# A nanobody against an Archaeoglobales Roadblock/LAMTOR2 domain

The starting design was a 123-residue nanobody directed at a Roadblock/LAMTOR2 domain-containing protein from Archaeoglobales.

Target sequence: MLSRIYQILSILDDPSLIFIGVFRIDGDPILVRCKDKIILLKIVDWLDGHIKASLDMIVAEELGEIGTKFKDLFVRLVPLSKTLVLVMIANEEMSLYKFEMDISSLRSALS

Starting nanobody: QVQLVESGGGLVQAGGSLRLSCAASGFTGDIIRSGWYRQAPGKEREFVAAITTYGGSTYYADSVKGRFTISRDNAKNTVYLQMNSLKPEDTAVYYCAVLADPDSDTVEAIMYWGQGTQVTVSS

Predicted complex (target, then binder):
Amino acid sequence: MLSRIYQILSILDDPSLIFIGVFRIDGDPILVRCKDKIILLKIVDWLDGHIKASLDMIVAEELGEIGTKFKDLFVRLVPLSKTLVLVMIANEEMSLYKFEMDISSLRSALS
Amino acid sequence: QVQLVESGGGLVQAGGSLRLSCAASGFTGDIIRSGWYRQAPGKEREFVAAITTYGGSTYYADSVKGRFTISRDNAKNTVYLQMNSLKPEDTAVYYCAVLADPDSDTVEAIMYWGQGTQVTVSS
């Protein structure tokens, strides 16, 4: 399982992303990666206060994703499977949408 | 070698209190977030509480708000769960979990799990 999570993050390893992580759909982090340790600490603190409500909405409404902001950063939450969600954060909103074919492939592989 | 060691579990009567401890050792990188989870027999593991290193913010499951308190001792690298007003439905194996950087040179963090400690609340 963990090696598969590392593979997911390596596919999405792009300098335009500040933060990328794989979480369980109930909000538990599995593996996260960030450009900088100070930013990593701040993002994880913010996510704990916000991620569970967003994921509950995704599950209850069967949403394909949720987008939001944290200060000047753009946040995208993308279900990959029934149990896994991808969290992506960037300075520019369009940077979060460069990976649509990769996400589609990951969804197929994890289904 | 990374280790998380839980202690403080046991048998207690309803209305009683217990304090769980989780000692973290062997981490060369930073601890980002510490938390407690629980699993009753035949049920899925559920989130109980978390505390983040940045800001010291605390988060709780609705079922335990007002009864449980998570805290940290940074000097001892230990996280605590104070459980008050215990109910039979709190009976479970309690797991410590820590999101931590596996070494000081990485910008990654991974979730590490303890072995669990049994809490049993009798009526």

Every structure and binding outcome described here was computed rather than measured. Residues are numbered sequentially along each chain, not by an antibody scheme.

The nanobody's CDR3 lay along a target strand, with the backbones of binder V107, A109 and M111 hydrogen-bonded to those of target C34, V32 and I30, respectively. CDR1 and CDR2 covered a target helix. There, binder I32 rested against target L40, L41 and V44, binder R33 formed a salt bridge with target D48, and binder T52 and S57 hydrogen-bonded to target D45.

## Round 1: T52I

When T52I was introduced, the predicted complex was about as tight as before. In CDR2, threonine had hydrogen-bonded to target D45 and touched D48. Isoleucine lost both interactions but stayed against D45 and reached target V44, while binder Y54 left target K42 and D45. The new hydrophobic contact may have offset these losses. The starting design remained the current lead.

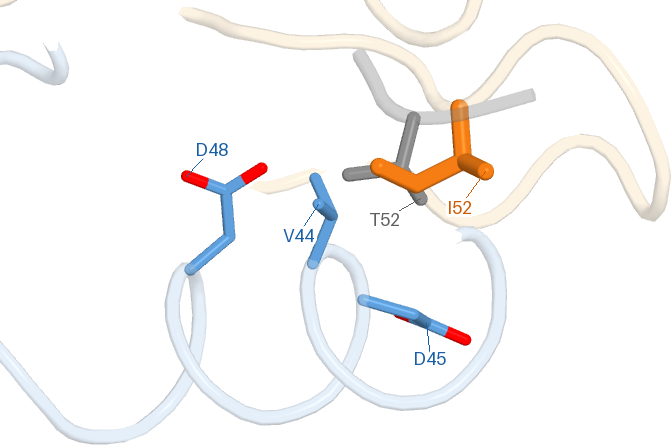
T52I, with the old side chain in gray, the new one in orange and target V44, D45 and D48 in blue. Here and below, any dashes link polar atoms that lie close in one sampled model; the text goes by what most predictions agree on, which may be fewer bonds.

## Round 2: Y54H

The modelled interaction between the target and the Y54H variant suffered. The CDR2 tyrosine had lain across target L41, K42 and D45, whereas histidine no longer reached D45. Binder F47 also lost touch with target K52. The smaller, more polar ring probably covered the helix less well, and tyrosine was retained.

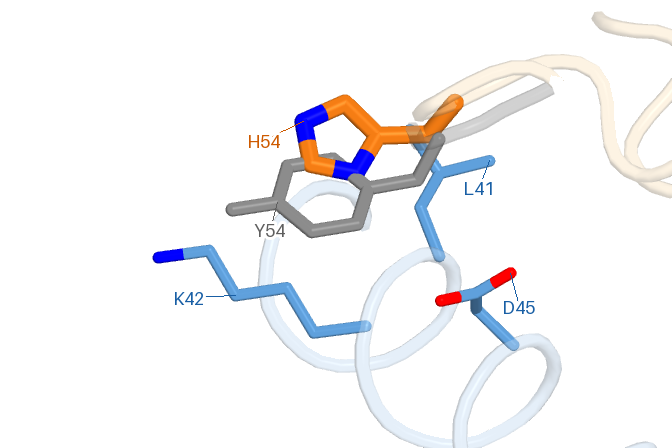
Y54H beside target L41, K42 and D45.

## Round 3: A109L

A109L seemed to hurt predicted binding badly. Leucine kept this CDR3 position's backbone bond to target V32 and added contacts with V32 and L40, and binder D30 met target K37. However, binder I32, R33 and F47 lost their respective contacts with target L40, V44 and K52. The extra bulk may have wedged the nanobody away from the helix. The mutation was discarded.

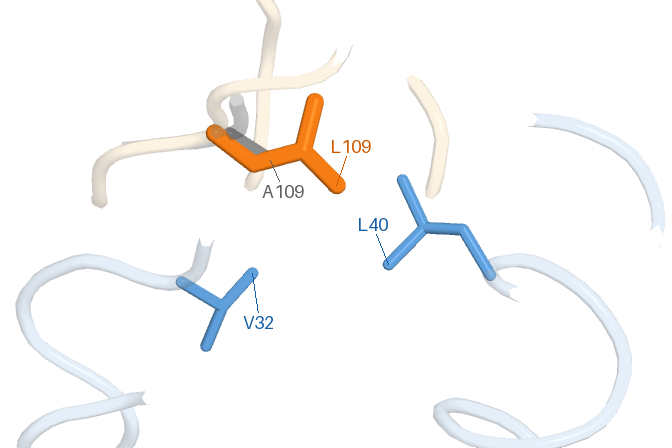
A109L beside target V32 and L40.

## Round 4: R33P/A109G

The R33P/A109G variant was expected to bind far less strongly. In CDR1, binder R33 had stretched over target P29 and V44 to pair with D48, while binder A109 belonged to the strand pairing. The variant could not be placed reliably, so its contacts were unknown. Proline's lack of charge and glycine's flexibility were both plausible causes, and neither mutation was kept.

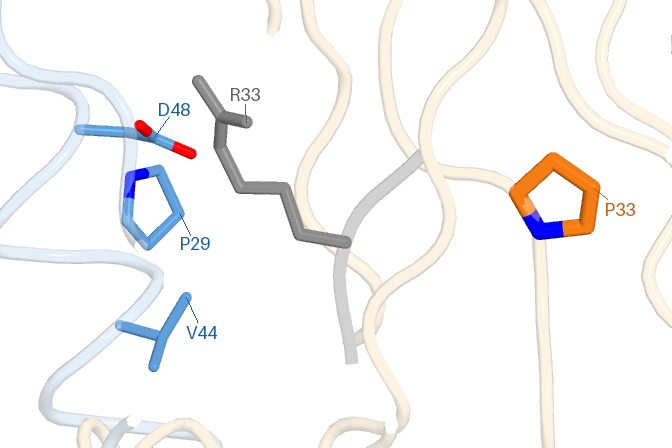
R33P, with the variant laid onto the earlier design's pose, near target P29, V44 and D48.

## Round 5: S57V/L99A

S57V/L99A was computed to be strongly affinity-lowering. No dependable binding geometry emerged. Valine lacked the hydroxyl that CDR2's S57 had offered target D45, and alanine was probably too short to replace CDR3's L99 against target P29 and V44. The two effects could not be separated, and the current lead stood.

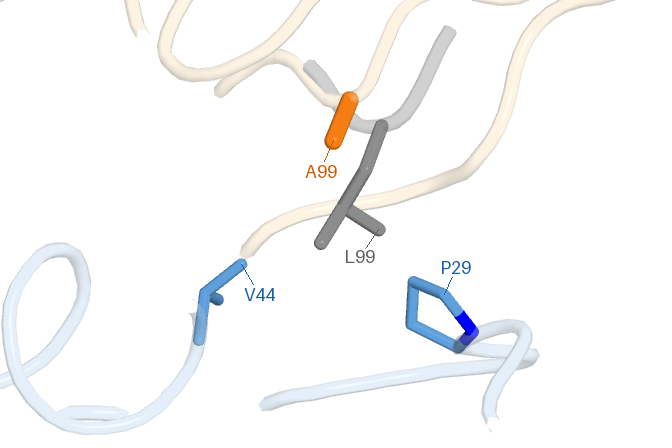
L99A near target P29 and V44.

## Round 6: P102V

When P102V was introduced, the predicted complex was tighter. The CDR3 proline had made no persistent target contact, and valine only grazed target Y6. More changed at binder E108, which gained a hydrogen bond to target Y6 and settled against Y6 and L31, giving up its packing against target R33. Removing proline's backbone constraint may have let the loop seat better. This variant became the current lead.

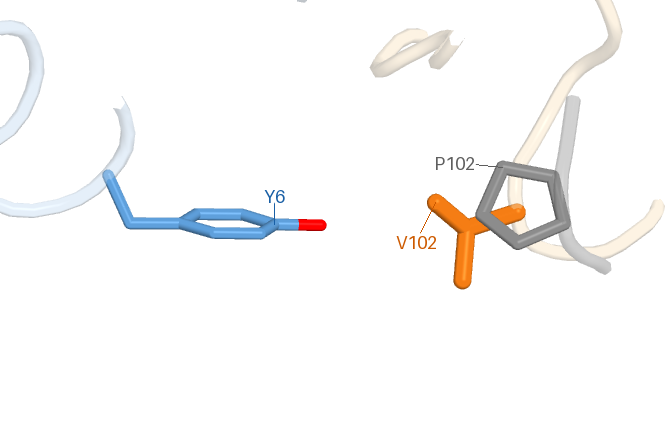
P102V near target Y6.

## Round 7: Y59V

With Y59V, the modelled interaction weakened. In the current lead, this CDR2 tyrosine hydrogen-bonded to both the backbone and side chain of target D45 and lay over D48 and G49. Valine kept only the D48 contact, suggesting that the site favored tyrosine's reach and hydroxyl. Tyrosine stayed.

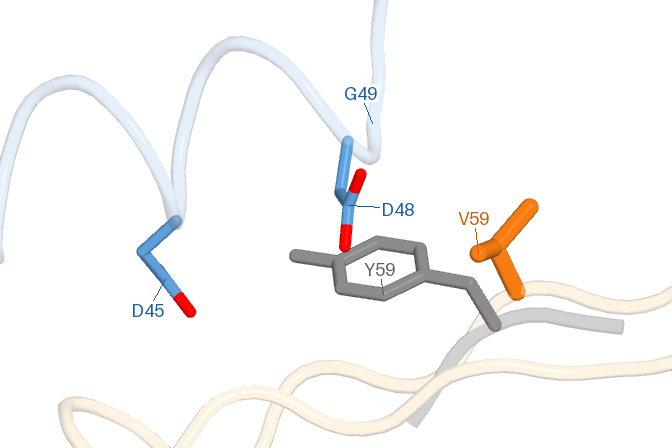
Y59V beside target D45, D48 and G49.

## Round 8: L99Y

L99Y appeared to damage predicted binding severely. Leucine had nestled among target P29, V32 and V44, and the tyrosine variant had no well-defined position on the target. A larger, rigid ring with a polar tip probably fitted this hydrophobic patch poorly. The current lead was unchanged.

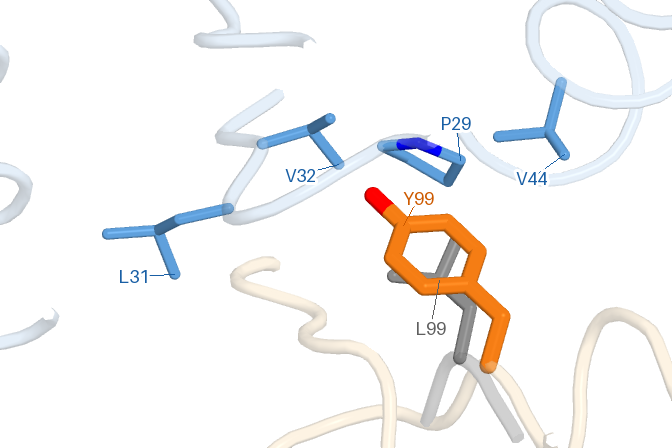
L99Y near target P29, L31, V32 and V44.

## Round 9: D30S

The D30S variant was expected to bind about as strongly as the current lead. The CDR1 aspartate had formed a salt bridge with target K37, which serine merely brushed. That charge pair apparently contributed little, as is common for salt bridges exposed to water. The mutation was not carried forward.

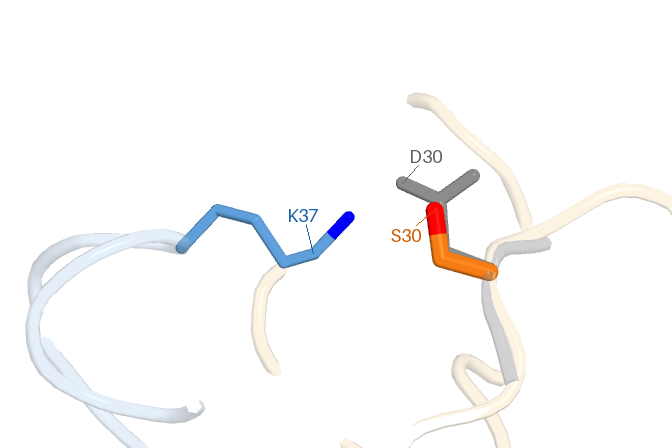
D30S near target K37.

## Round 10: E108I/M111S

E108I/M111S was predicted to be affinity-enhancing. At CDR3 position 108, isoleucine gave up glutamate's hydrogen bond to target Y6 and salt bridge with target R33, but laid a nonpolar surface against target Y6, L31 and R33. At position 111, serine kept the backbone bond to target I30 and replaced methionine's contact with target P29 by hydrogen bonds to D28 and the P29 backbone.

In the framework, binder Y37 moved its hydrogen bond from the side chain of target D28 to its backbone and touched D26, while binder R45 gained a salt bridge with target D26. Either mutation, or both, could have supplied the gain. Both joined P102V in the current lead.

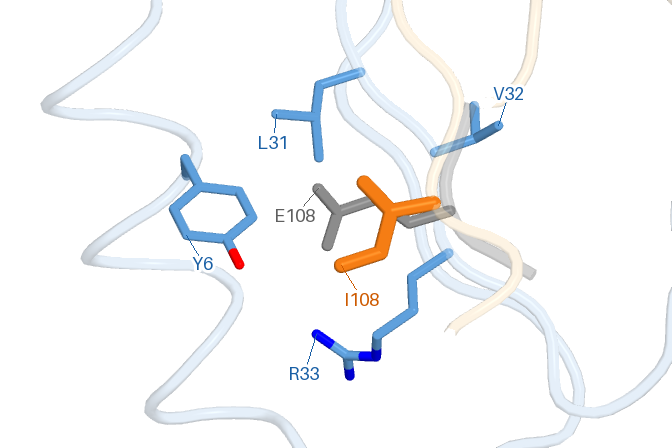
E108I beside target Y6, L31, V32 and R33.

## Round 11: R33N/I108W

When R33N/I108W was introduced, the predicted complex was far weaker. Binder N33 still touched target V44, but lost P29 and made a hydrogen bond to D48 in place of the salt bridge. Tryptophan met the same target residues as isoleucine had. Binder V107 gained contact with target K35, but in CDR2, T52 left target D48 and Y54 left target K42 and D45. Losing the arginine was a plausible cause, although tryptophan's bulk could not be excluded. The pair was dropped.

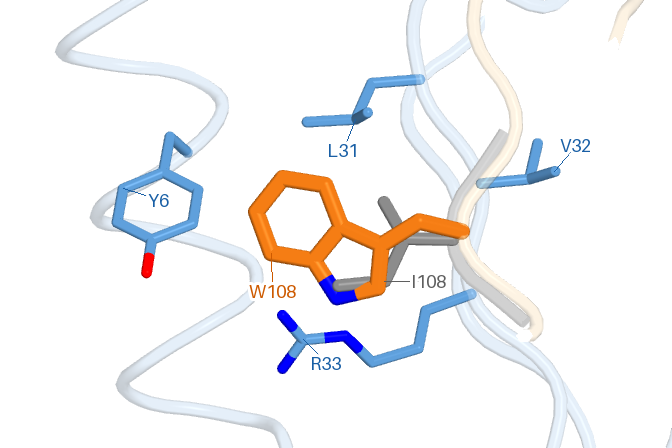
I108W beside target Y6, L31, V32 and R33.

## Round 12: R33I/S104Q

The modelled interaction suffered greatly with R33I/S104Q, and no trustworthy arrangement of the complex was found. Isoleucine could not reproduce the salt bridge from binder R33 to target D48. Because S104 in CDR3 had no stable target contact in the current lead, the arginine's loss seemed the likelier explanation, though it was not isolated. Neither mutation was retained.

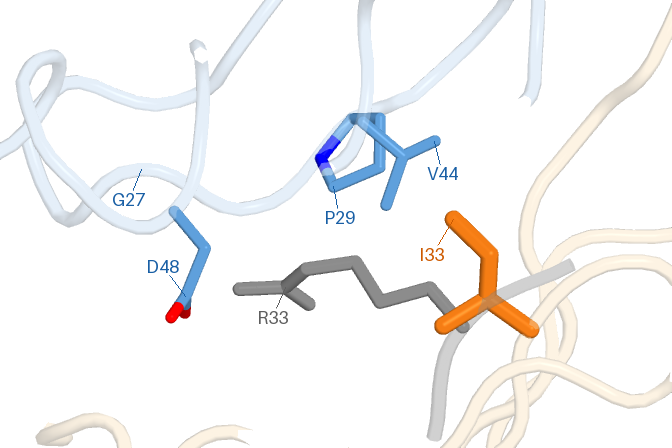
R33I near target G27, P29, V44 and D48.

## Round 13: S111A

S111A seemed to hurt predicted binding. Alanine preserved the backbone bond to target I30 but lost serine's hydrogen bonds to D28 and the P29 backbone. Binder Y37 returned to the side chain of target D28 and left D26, and binder L99 left target V32. Since only a hydroxyl had been removed, that group probably organized the polar network around this target loop. Serine stayed.

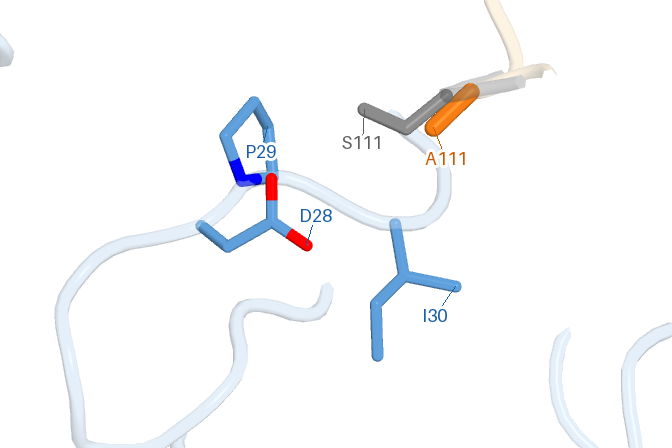
S111A beside target D28, P29 and I30.

## Round 14: R33V/I110T

The R33V/I110T variant was expected to bind much less strongly, and its placement was uncertain. Valine offered no charge to target D48, while threonine reduced the hydrophobic surface that CDR3's I110 had presented to target L2 and L31. The result resembled the earlier replacements of binder R33, again with a second mutation clouding the cause. The current lead stood.

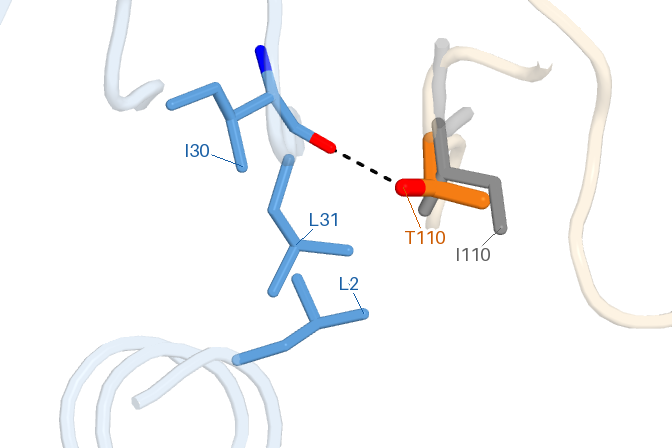
I110T near target L2, I30 and L31.

## Round 15: V107T/I110R

V107T/I110R was computed to be affinity-enhancing. In CDR3, threonine kept the backbone bond to target C34 and lay against K35, whereas valine had touched K37 and L40. Arginine retained isoleucine's contact with target L2 but not L31. Binder L99 also lost target V32, and binder I108 lost target Y6. These contacts did not explain the improvement, and neither mutation could be credited alone. Both entered the current lead.

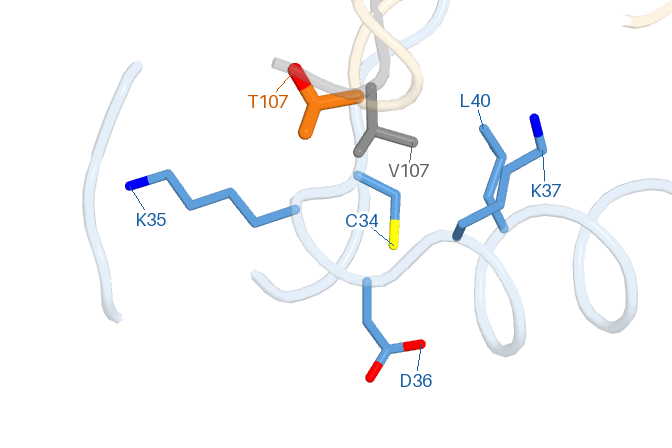
V107T near target C34, K35, D36, K37 and L40.

## Round 16: Y54E/Y59S

When Y54E/Y59S was introduced, the predicted complex was much weaker. Binder Y54 had touched target L41, and binder Y59 had engaged target D45, D48 and G49. Neither replacement held a lasting contact, and the nanobody shifted. Binder R33 left target P29 and met L41 and D45, while binder Y37 hydrogen-bonded to target D48. Binder D30 and I32 lost target K37 and V44, respectively.

Removing both rings probably unseated CDR2, and a glutamate near target D45 may have added repulsion. The pair was discarded.

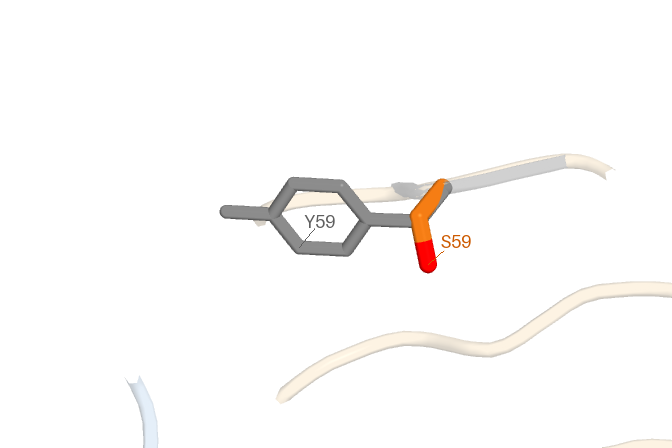
Y59S, with the old binder laid onto the new pose and no target residue close enough to be drawn.

## The final design

The best design was P102V/V107T/E108I/I110R/M111S, the lead established in round 15. All its mutations lay in CDR3. It was predicted to bind far better than the starting nanobody, with a confidently modelled interface.

Final nanobody: QVQLVESGGGLVQAGGSLRLSCAASGFTGDIIRSGWYRQAPGKEREFVAAITTYGGSTYYADSVKGRFTISRDNAKNTVYLQMNSLKPEDTAVYYCAVLADVDSDTTIARSYWGQGTQVTVSS

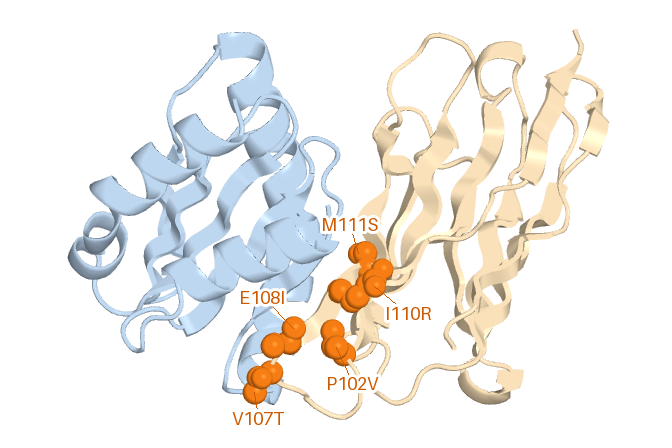
The final complex, with the target in pale blue, the binder in pale orange and side chains that differ from the start as orange spheres.

## What this target wants from a binder

The predictions favored a CDR3 whose backbone, at positions 107, 109 and 111, paired with the target from I30 to C34. Alanine suited binder position 109 far better than leucine, and serine at 111 supplied a hydroxyl for target D28 and P29. Valine was preferred to proline at binder position 102. Binder T107, I108 and R110 were favored only within paired mutations, so their individual worth remained open.

Around target V44, the favored designs kept the aliphatic binder residues I32 and L99. Along the same helix they presented the long, positive binder R33 to target D48, hydroxyl groups to target D45, and tyrosines at binder positions 54 and 59. The hydroxyl of binder T52 and the charge of binder D30 each appeared replaceable.

The predictions argued against extra bulk at binder positions 99 and 109, smaller side chains at 54 and 59, and removing the hydroxyl at 111. They also favored keeping binder R33, since every variant without it fared far worse, although each carried a second mutation.